Antibody variants against a Pseudonocardia S-adenosylmethionine decarboxylase

The target is the S-adenosylmethionine decarboxylase proenzyme of Pseudonocardia, the precursor of an enzyme of polyamine synthesis.

Target sequence: MHVLADVTDVADPACFDPAFLVDAFHDALREAGTTVRRTLVEEFTPHGTSVMVVLAESHASLHTWPERRTMLIDAFTCGPVSPLPVVEKFAAKLGDCRVEVTRVDRGSGGPEH

Starting antibody Fv: VH: QVQLQESGPGLVKPSETLSLTCTVSGFSVRFGGWHWVRQAPGKGLEWLGVIYGRGYPKYNTPFTSRLTISVDTSKNQFSLKLSSVTAADTAVYYCARLGELDISHWGQGTLVTVSS VL: EIVLTQSPDFQSVTPKEKVTITCRASQSVVDLLHWYQQKPDQSPKLLIKHADELVSGIPSRFSGSGSGTDFTLTINSLEAEDAATYYCQQSFSGLYTFGQGTKLEIK

Predicted starting complex, target first:
């Protein structure tokens, strides 16, 4: 299952601190029952952070647009661990914000190749 | 430059609460991460926890029931409270600033003795 | 919890020798492993961040290497002022840990 989330209207600009973001996203992933394997962090000029996480279950990523008070999440897992709780648990660490979730079922028709 | 200074009582009685404050200058505590680390006499460094400026704390596992770290942005300070102390909590306590996932700036440290 | 084990615990060293200190993590920390120097009665001082990045102002005789679980701090030509205790520290797990320390003394 693949989950896409748009987190908007993030009220606290301190939520966009890269050190907080990496730690909070890892906490959410662990709390959702995923196993973190590797993380790549890139900061962009002038703004924004991308966090790319390889999971034992597949992957998750976080990209931020501080000037839009927006964060974009994708989480994909294979097998029994659901990616849905990742968004809920991460958003709970941000305080006031709006969350829109899109759920995409993948692999129900089988992998194409 | 960023400077950190610990303050608080040097002597605390057993079973009471140890309270320390770190005053930060040259940077706002509202942003970044702020650590407490301690060192018992003759022993190694022990990480206690971190708080991010927005008030998101994380504690080392043995301390989760006794430790509170908090931020006061109006005074540009962060603080530690450790409840139910014993002689094993006698240590030099350091406050420190998170760097790029390292610990980049350290206070001078303050000795806290737990004794009757 | 990620446990960091340093080796050796203690070493008596002669000036100008090459000194190697190791740190082994109980599970991979990728490159999120940092090295600190602490002289007697002083605060710890960051030497190396991210396994191999020398901090500005630290002498070039210090270097770090490794990734995953096995890391090394090297002092290529020891000076008397390098007598101190050295700690590794990981920041990968979200709960930071330090190694137990390695004490270097001059002969």
């Amino acid at each position: 299952m693949h989950v896409l989330a748009d987190v908007t209207d993030v009220a606290d600009p301190a939520c966009f601190d890269p050190a907080f973001l990496v730690d909070a996203f890892h906490d959410a992933l662990r709390e959702a029952g995923t196993t973190v394997r590797r993380t790549l962090v890139e900061e962009f000029t002038p703004h924004g952070t991308s966090v790319m996480v390889v999971l034992a279950e597949s992957h998750a990523s976080l990209h931020t647009w501080p000037e839009r008070r927006t964060m974009l999440i994708d989480a994909f897992t294979c097998g029994p661990v659901s990616p849905l709780p990742v968004v809920e648990k991460f958003a709970a660490k941000l305080g006031d914000c709006r969350v829109e979730v899109t759920r995409v079922d993948r692999g129900s028709g089988g992998p194409e190749h | 430059q960023v400077q950190l200074q610990e303050s608080g009582p040097g002597l605390v009685k057993p079973s009471e609460t140890l309270s320390l404050t770190c005053t930060v200058s040259g940077f706002s505590v509202r942003f970044g991460g702020w650590h407490w680390v301690r060192q018992a006499p003759g022993k190694g460094l022990e990480w206690l926890g971190v708080i991010y400026g927005r008030g998101y704390p994380k504690y080392n596992t043995p301390f989760t029931s006794r430790l509170t770290i908090s931020v006061d942005t109006s005074k540009n300070q962060f603080s530690l409270k450790l409840s139910s102390v014993t002689a094993a909590d006698t240590a030099v306590y350091y406050c420190a600033r998170l760097g790029e996932l390292d610990i980049s700036h350290w206070g001078q440290g303050t000795l806290v003795t737990v004794s009757s | 919890e990620i446990v960091l084990t340093q080796s050796p615990d203690f070493q008596s060293v002669t000036p100008k020798e090459k000194v190697t200190i190791t740190c082994r993590a109980s599970q991979s920390v990728v490159d999120l492993l940092h090295w600190y120097q602490q002289k007697p009665d002083q605060s710890p001082k960051l030497l190396i961040k991210h396994a191999d990045e020398l901090v500005s102002g630290i002498p070039s005789r210090f270097s770090g290497s490794g990734s995953g679980t096995d890391f090394t701090l090297t002092i290529n030509s020891l000076e008397a002022e390098d007598a101190a205790t050295y700690y590794c520290q990981q920041s990968f797990s979200g709960l930071y840990t330090f190694g137990q320390g390695t004490k270097l003394e001059i002969k």

The site is mostly helical, mixing acidic target residues (Asp12, Asp17, Asp23, Asp27) with nonpolar ones (Ala14, Ala19, Phe20) and the basic Arg30 and Lys93. Numbering runs sequentially along each chain and follows no antibody scheme. Every structure and binding effect described here is computed, not measured. Each variant is compared with the baseline, the best design so far.

What does light-chain G94S, in CDR-L3, do to the starting design? It is expected to reduce affinity, so glycine stays. Gly94 only grazes target Asp23 and Arg30. The serine variant cannot be placed reliably on the target, so its contacts offer no explanation.

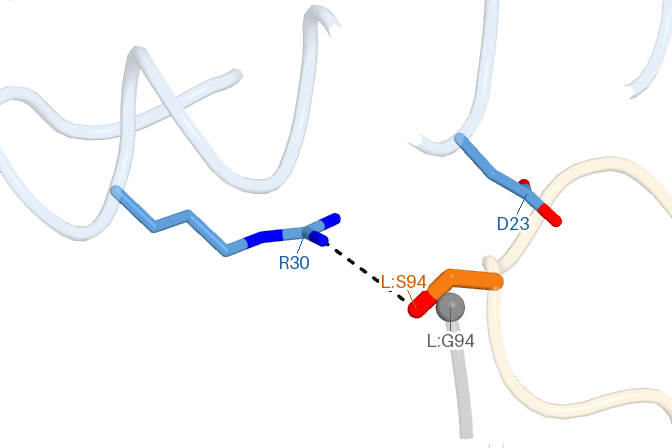
Light-chain G94S beside target Asp23 and Arg30, with the old side chain gray, the new one orange and target residues blue. Each close-up shows one of several predicted models, with close polar atoms joined by dashes; only those that persist from model to model count as bonds in the text.

How does heavy-chain R54N fare in CDR-H2? It ranks far better and becomes the baseline. Arg54 forms a salt bridge with target Asp12, lies against Cys15, Phe20 and Leu94, and hydrogen-bonds to the backbone of Lys93 and Leu94. Asn54 simply rests against target Ala14, Cys15 and Phe20. Meanwhile heavy-chain Phe31 gains contact with target Asp17, and heavy-chain Lys58 loses packing against Asp23. A compact, neutral residue may fit this nonpolar patch well enough to outweigh the lost polar bonds.

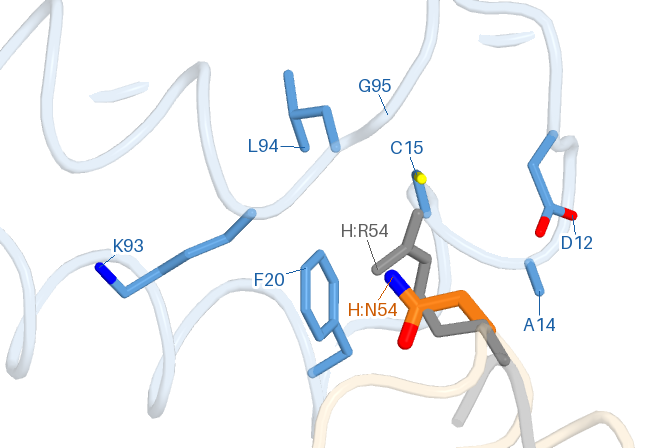
Heavy-chain R54N among target Asp12, Ala14, Cys15, Phe20, Lys93 and Leu94.

What follows from heavy-chain K58H in the same loop? Predicted binding is greatly reduced, and lysine is kept. Lys58 forms salt bridges with target Asp23 and Asp27. The variant yields no dependable model, but a shorter, mostly uncharged histidine would probably struggle to pair with both acids.

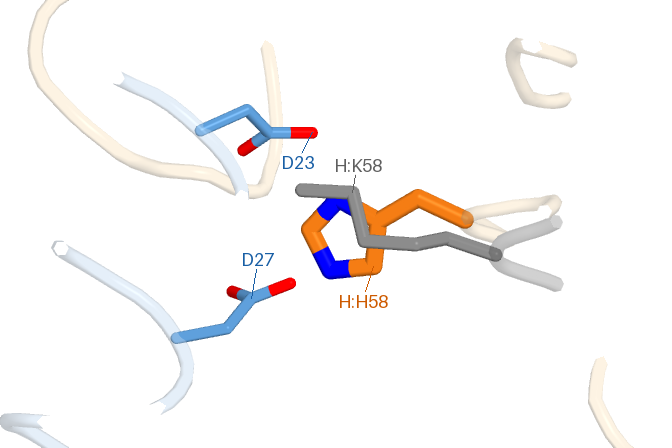
Heavy-chain K58H with target Asp23 and Asp27.

What about its neighbor, heavy-chain P57T? This mutation is favored by the calculation and carried forward. Neither residue touches the target consistently, so contacts do not explain the gain. Removing proline's backbone constraint may help CDR-H2 settle.

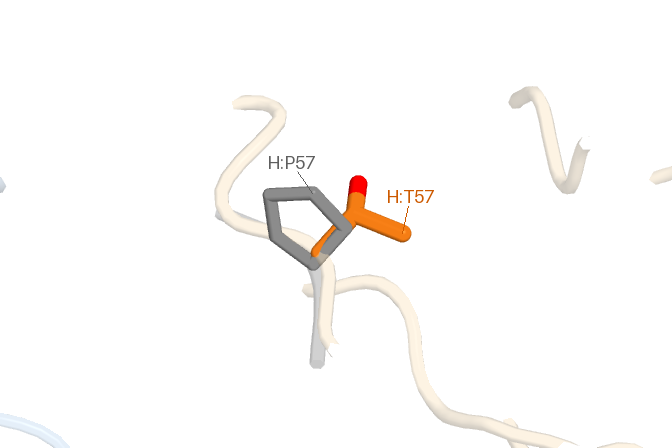
Heavy-chain P57T, with no target residue near enough to draw.

How does heavy-chain L98N affect CDR-H3? It is expected to enhance affinity and joins the baseline. Leu98 sits against target Ala19, whereas the more polar Asn98 hardly reaches it. The reason for the improvement is not evident from that fainter contact.

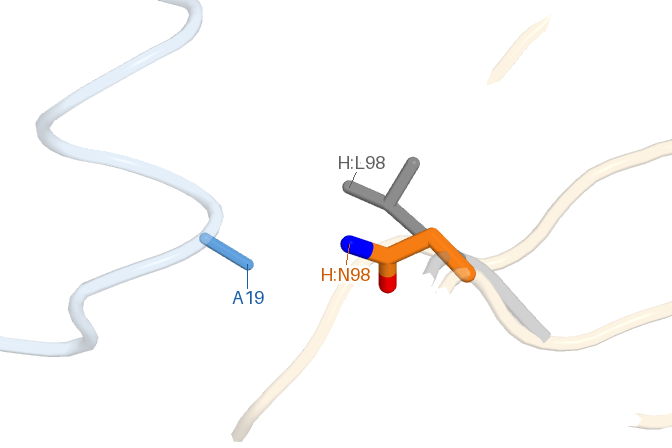
Heavy-chain L98N beside target Ala19.

Does light-chain L32H, in CDR-L1, make a difference? Predicted binding is essentially unchanged, and the mutation is not kept. Leucine and histidine both merely brush target His26.

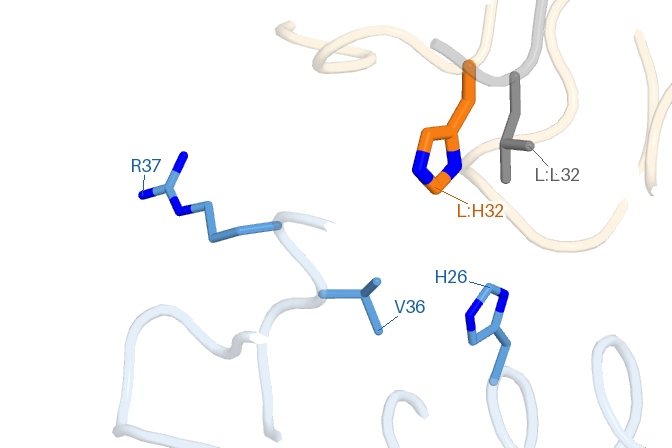
Light-chain L32H with target His26, Val36 and Arg37.

Where does heavy-chain L101Y, in CDR-H3, rank? It ranks about level with the baseline, which keeps leucine. Leu101 contacts target Val22 and Asp23, while tyrosine contacts Val22 and His26. Light-chain Val30 also loses touch with target Arg37, and light-chain Ser93 loses its backbone hydrogen bond to target Arg30. Gains and losses may cancel.

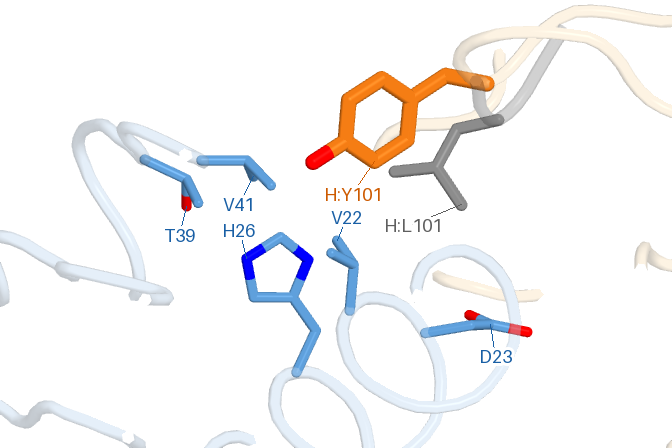
Heavy-chain L101Y near target Val22, Asp23 and His26.

What happens when heavy-chain E100I is paired with light-chain L32Q? The variant is expected to be a stronger binder, and both mutations are adopted. In CDR-H3, Glu100 has no lasting contact, but Ile100 nestles against target Pro18, Ala19 and Val22. Light-chain Gln32, like leucine, only skims target His26. Covering a nonpolar patch while removing a negative charge near an acidic site is a plausible explanation, though neither mutation is tested alone.

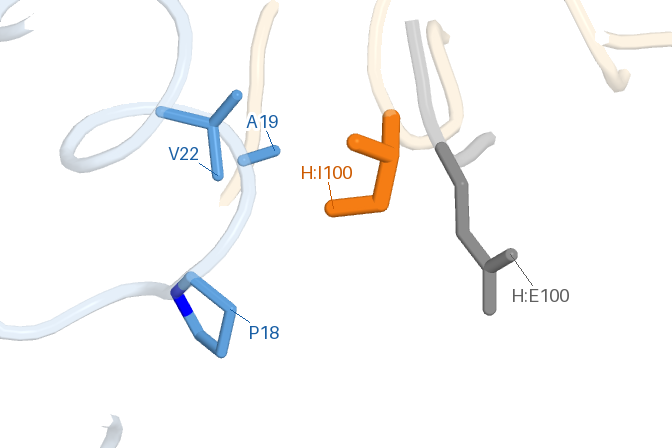
Heavy-chain E100I with target Pro18, Ala19 and Val22.

What does light-chain Q32Y then do? The calculation shows no clear preference, so Gln32 remains. Tyrosine makes fuller contact with target His26, but heavy-chain Ile100 loses target Val22, which may offset it.

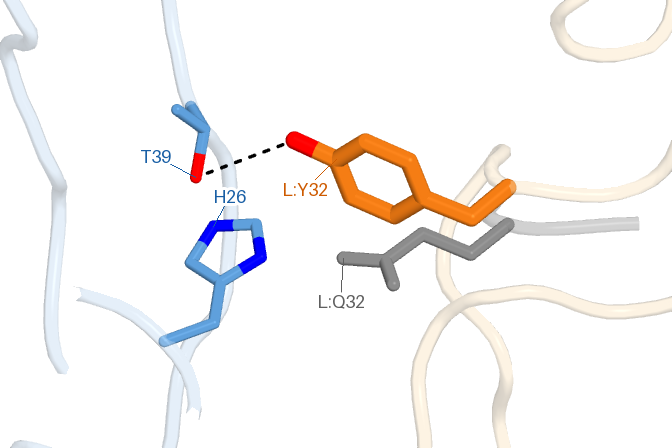
Light-chain Q32Y beside target His26 and Thr39.

How does heavy-chain K58R compare? It ranks far worse and is dropped. Arginine keeps the salt bridges to target Asp23 and Asp27, but loses lysine's packing against Asp27 and brings its charge close to target Arg30. Heavy-chain Tyr56 also loses target Ala24. Together with the histidine result, this suggests that the position needs lysine's slim shape as well as its charge.

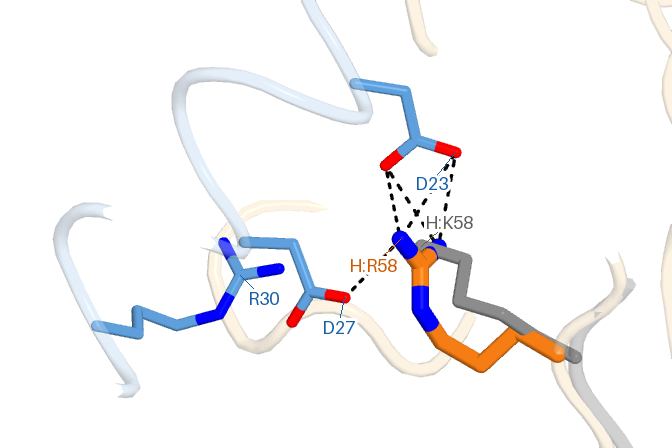
Heavy-chain K58R with target Asp23, Asp27 and Arg30.

What is the effect of heavy-chain G99S, in CDR-H3? Predicted binding stays about the same, and glycine is retained. Either residue makes only glancing contact with target Ala19. Heavy-chain Ile100 loses its own contact with that alanine, at no apparent cost.

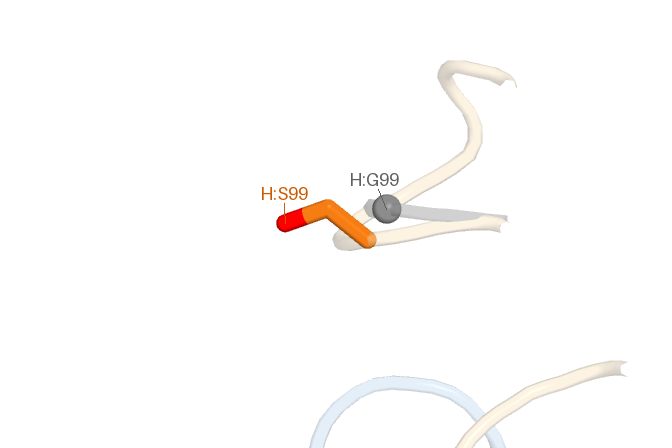
Heavy-chain G99S, with no target residue close enough to show.

How do heavy-chain G32Y and Y52M fare together? The pair is strongly disfavored by the calculation, and neither is kept. In CDR-H1, Tyr32 preserves glycine's backbone hydrogen bond to target Asp17 and adds packing against Asp17 and Ala19. In CDR-H2, Met52 still touches target Phe20 and Asp23, but lacks tyrosine's contact with Ala19 and its hydrogen bond to Asp23. Light-chain Tyr96 now bonds to that aspartate, while heavy-chain Asn54 loses target Ala14. The cost could come from losing Tyr52, from crowding at position 32, or both.

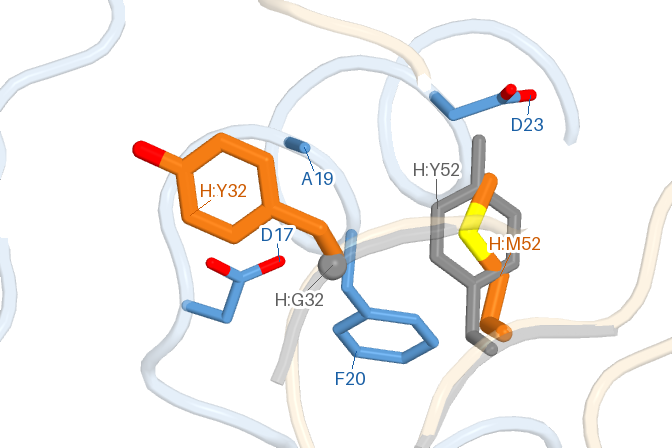
Heavy-chain G32Y and Y52M with target Asp17, Ala19, Phe20 and Asp23.

What does heavy-chain N54D bring? This variant is expected to be a weaker binder, so Asn54 stays. Both residues contact target Ala14, Cys15 and Phe20. With shape nearly constant, the likely liability is a negative charge on a nonpolar patch near target Asp12.

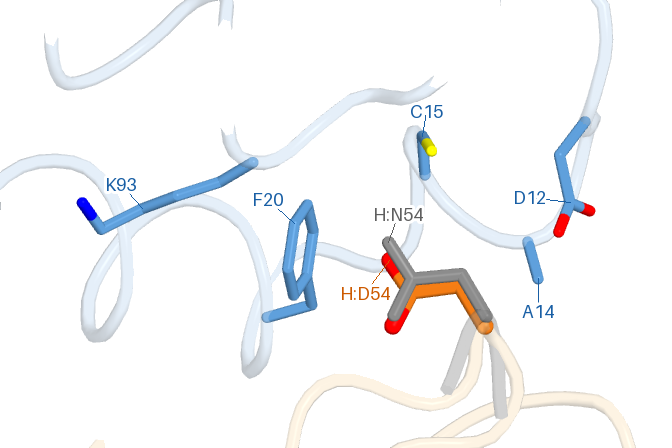
Heavy-chain N54D among target Asp12, Ala14, Cys15, Phe20 and Lys93.

Does heavy-chain G32S shift the ranking? It ranks about the same and is not adopted. The backbone hydrogen bond to target Asp17 gives way to a faint contact, suggesting that this bond is dispensable.

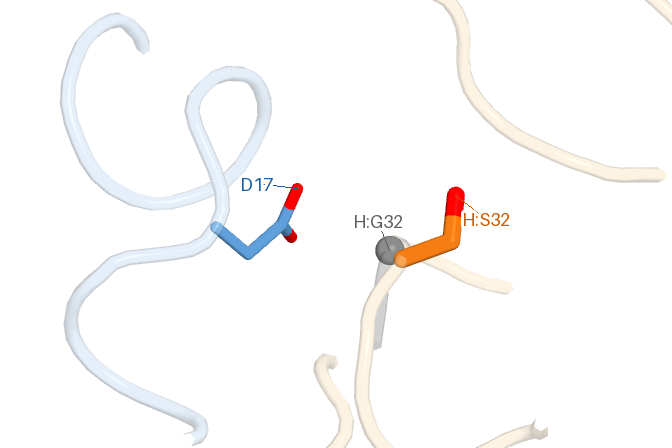
Heavy-chain G32S beside target Asp17.

What does heavy-chain N54R do in the present baseline? Predicted binding is reduced, and asparagine remains. Arginine keeps contact with target Ala14, Cys15 and Phe20, and recovers the Asp12 salt bridge, the Leu94 contact and the bonds to the Lys93 and Leu94 backbone. These additions may not repay the cost of immobilizing a long, charged side chain and stripping away its water.

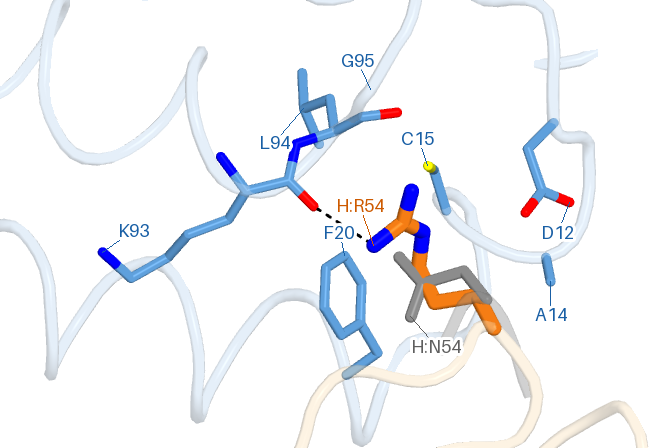
Heavy-chain N54R among target Asp12, Ala14, Cys15, Phe20, Lys93 and Leu94.

What comes of combining heavy-chain Y56K and G99R? The combination is expected to reduce affinity and is set aside. In CDR-H2, Tyr56 lies against target Phe20, Ala24 and Lys93 and hydrogen-bonds to Asp27, whereas lysine retains only Phe20. Arg99 trades a marginal contact with target Ala19 for a salt bridge to Glu43, and heavy-chain Ile100 exchanges target Ala19 for Val41. Heavy-chain Asn54 and Lys58 lose packing against target Cys15 and Asp27, respectively. Losing the tyrosine may be responsible, but the two effects are not separated.

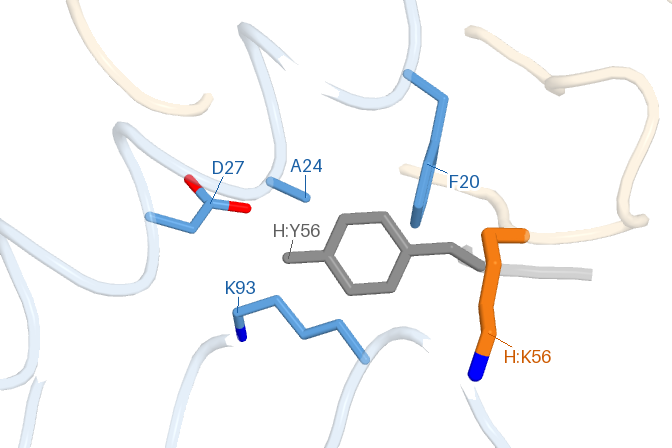
Heavy-chain Y56K with target Phe20, Ala24, Asp27 and Lys93.

How does heavy-chain G99Y perform? Expected affinity is about unchanged, and the baseline stands. Where glycine just grazes target Ala19, tyrosine hydrogen-bonds to target Glu43. Heavy-chain Phe31 and Ile100 lose target Ala14 and Ala19, respectively, perhaps balancing the gain.

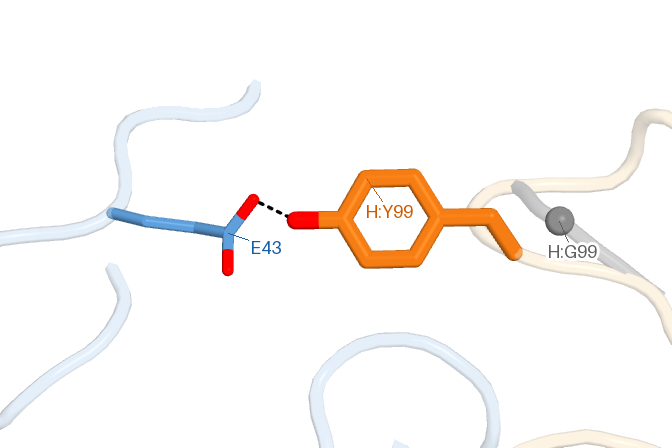
Heavy-chain G99Y beside target Glu43.

The best design overall carries heavy-chain R54N, P57T, L98N and E100I with light-chain L32Q. It ranks far better than the start, and its interface is predicted with confidence.

Final sequence: VH: QVQLQESGPGLVKPSETLSLTCTVSGFSVRFGGWHWVRQAPGKGLEWLGVIYGNGYTKYNTPFTSRLTISVDTSKNQFSLKLSSVTAADTAVYYCARNGILDISHWGQGTLVTVSS VL: EIVLTQSPDFQSVTPKEKVTITCRASQSVVDQLHWYQQKPDQSPKLLIKHADELVSGIPSRFSGSGSGTDFTLTINSLEAEDAATYYCQQSFSGLYTFGQGTKLEIK

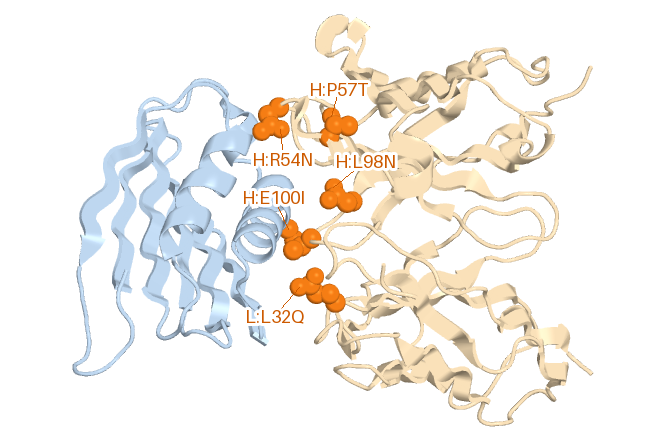
The final complex, with the target pale blue, the binder pale orange and side chains that differ from the start as orange spheres.

Against this target, the predictions favor an interface centered on heavy-chain CDR-H2. They prefer compact, neutral Asn54 against target Ala14, Cys15 and Phe20, and Lys58 bridging target Asp23 and Asp27. Heavy-chain Tyr52 and Tyr56 cover target Phe20 and hydrogen-bond to those same acids, although their replacements rank worse only in tests of paired mutations. Nonpolar heavy-chain Ile100 and Leu101 cover the area around target Val22, and heavy-chain Thr57 and Asn98 are favored despite little direct contact. At the edges, heavy-chain Arg30 pairs with target Asp12, and light-chain Phe92 and Ser93 make backbone hydrogen bonds to target Arg30.

The predictions give no reward for extra aromatic bulk at heavy-chain positions 99 and 101 or light-chain position 32. They argue against serine at light-chain position 94, either charge at heavy-chain position 54, and especially histidine or arginine in place of heavy-chain Lys58.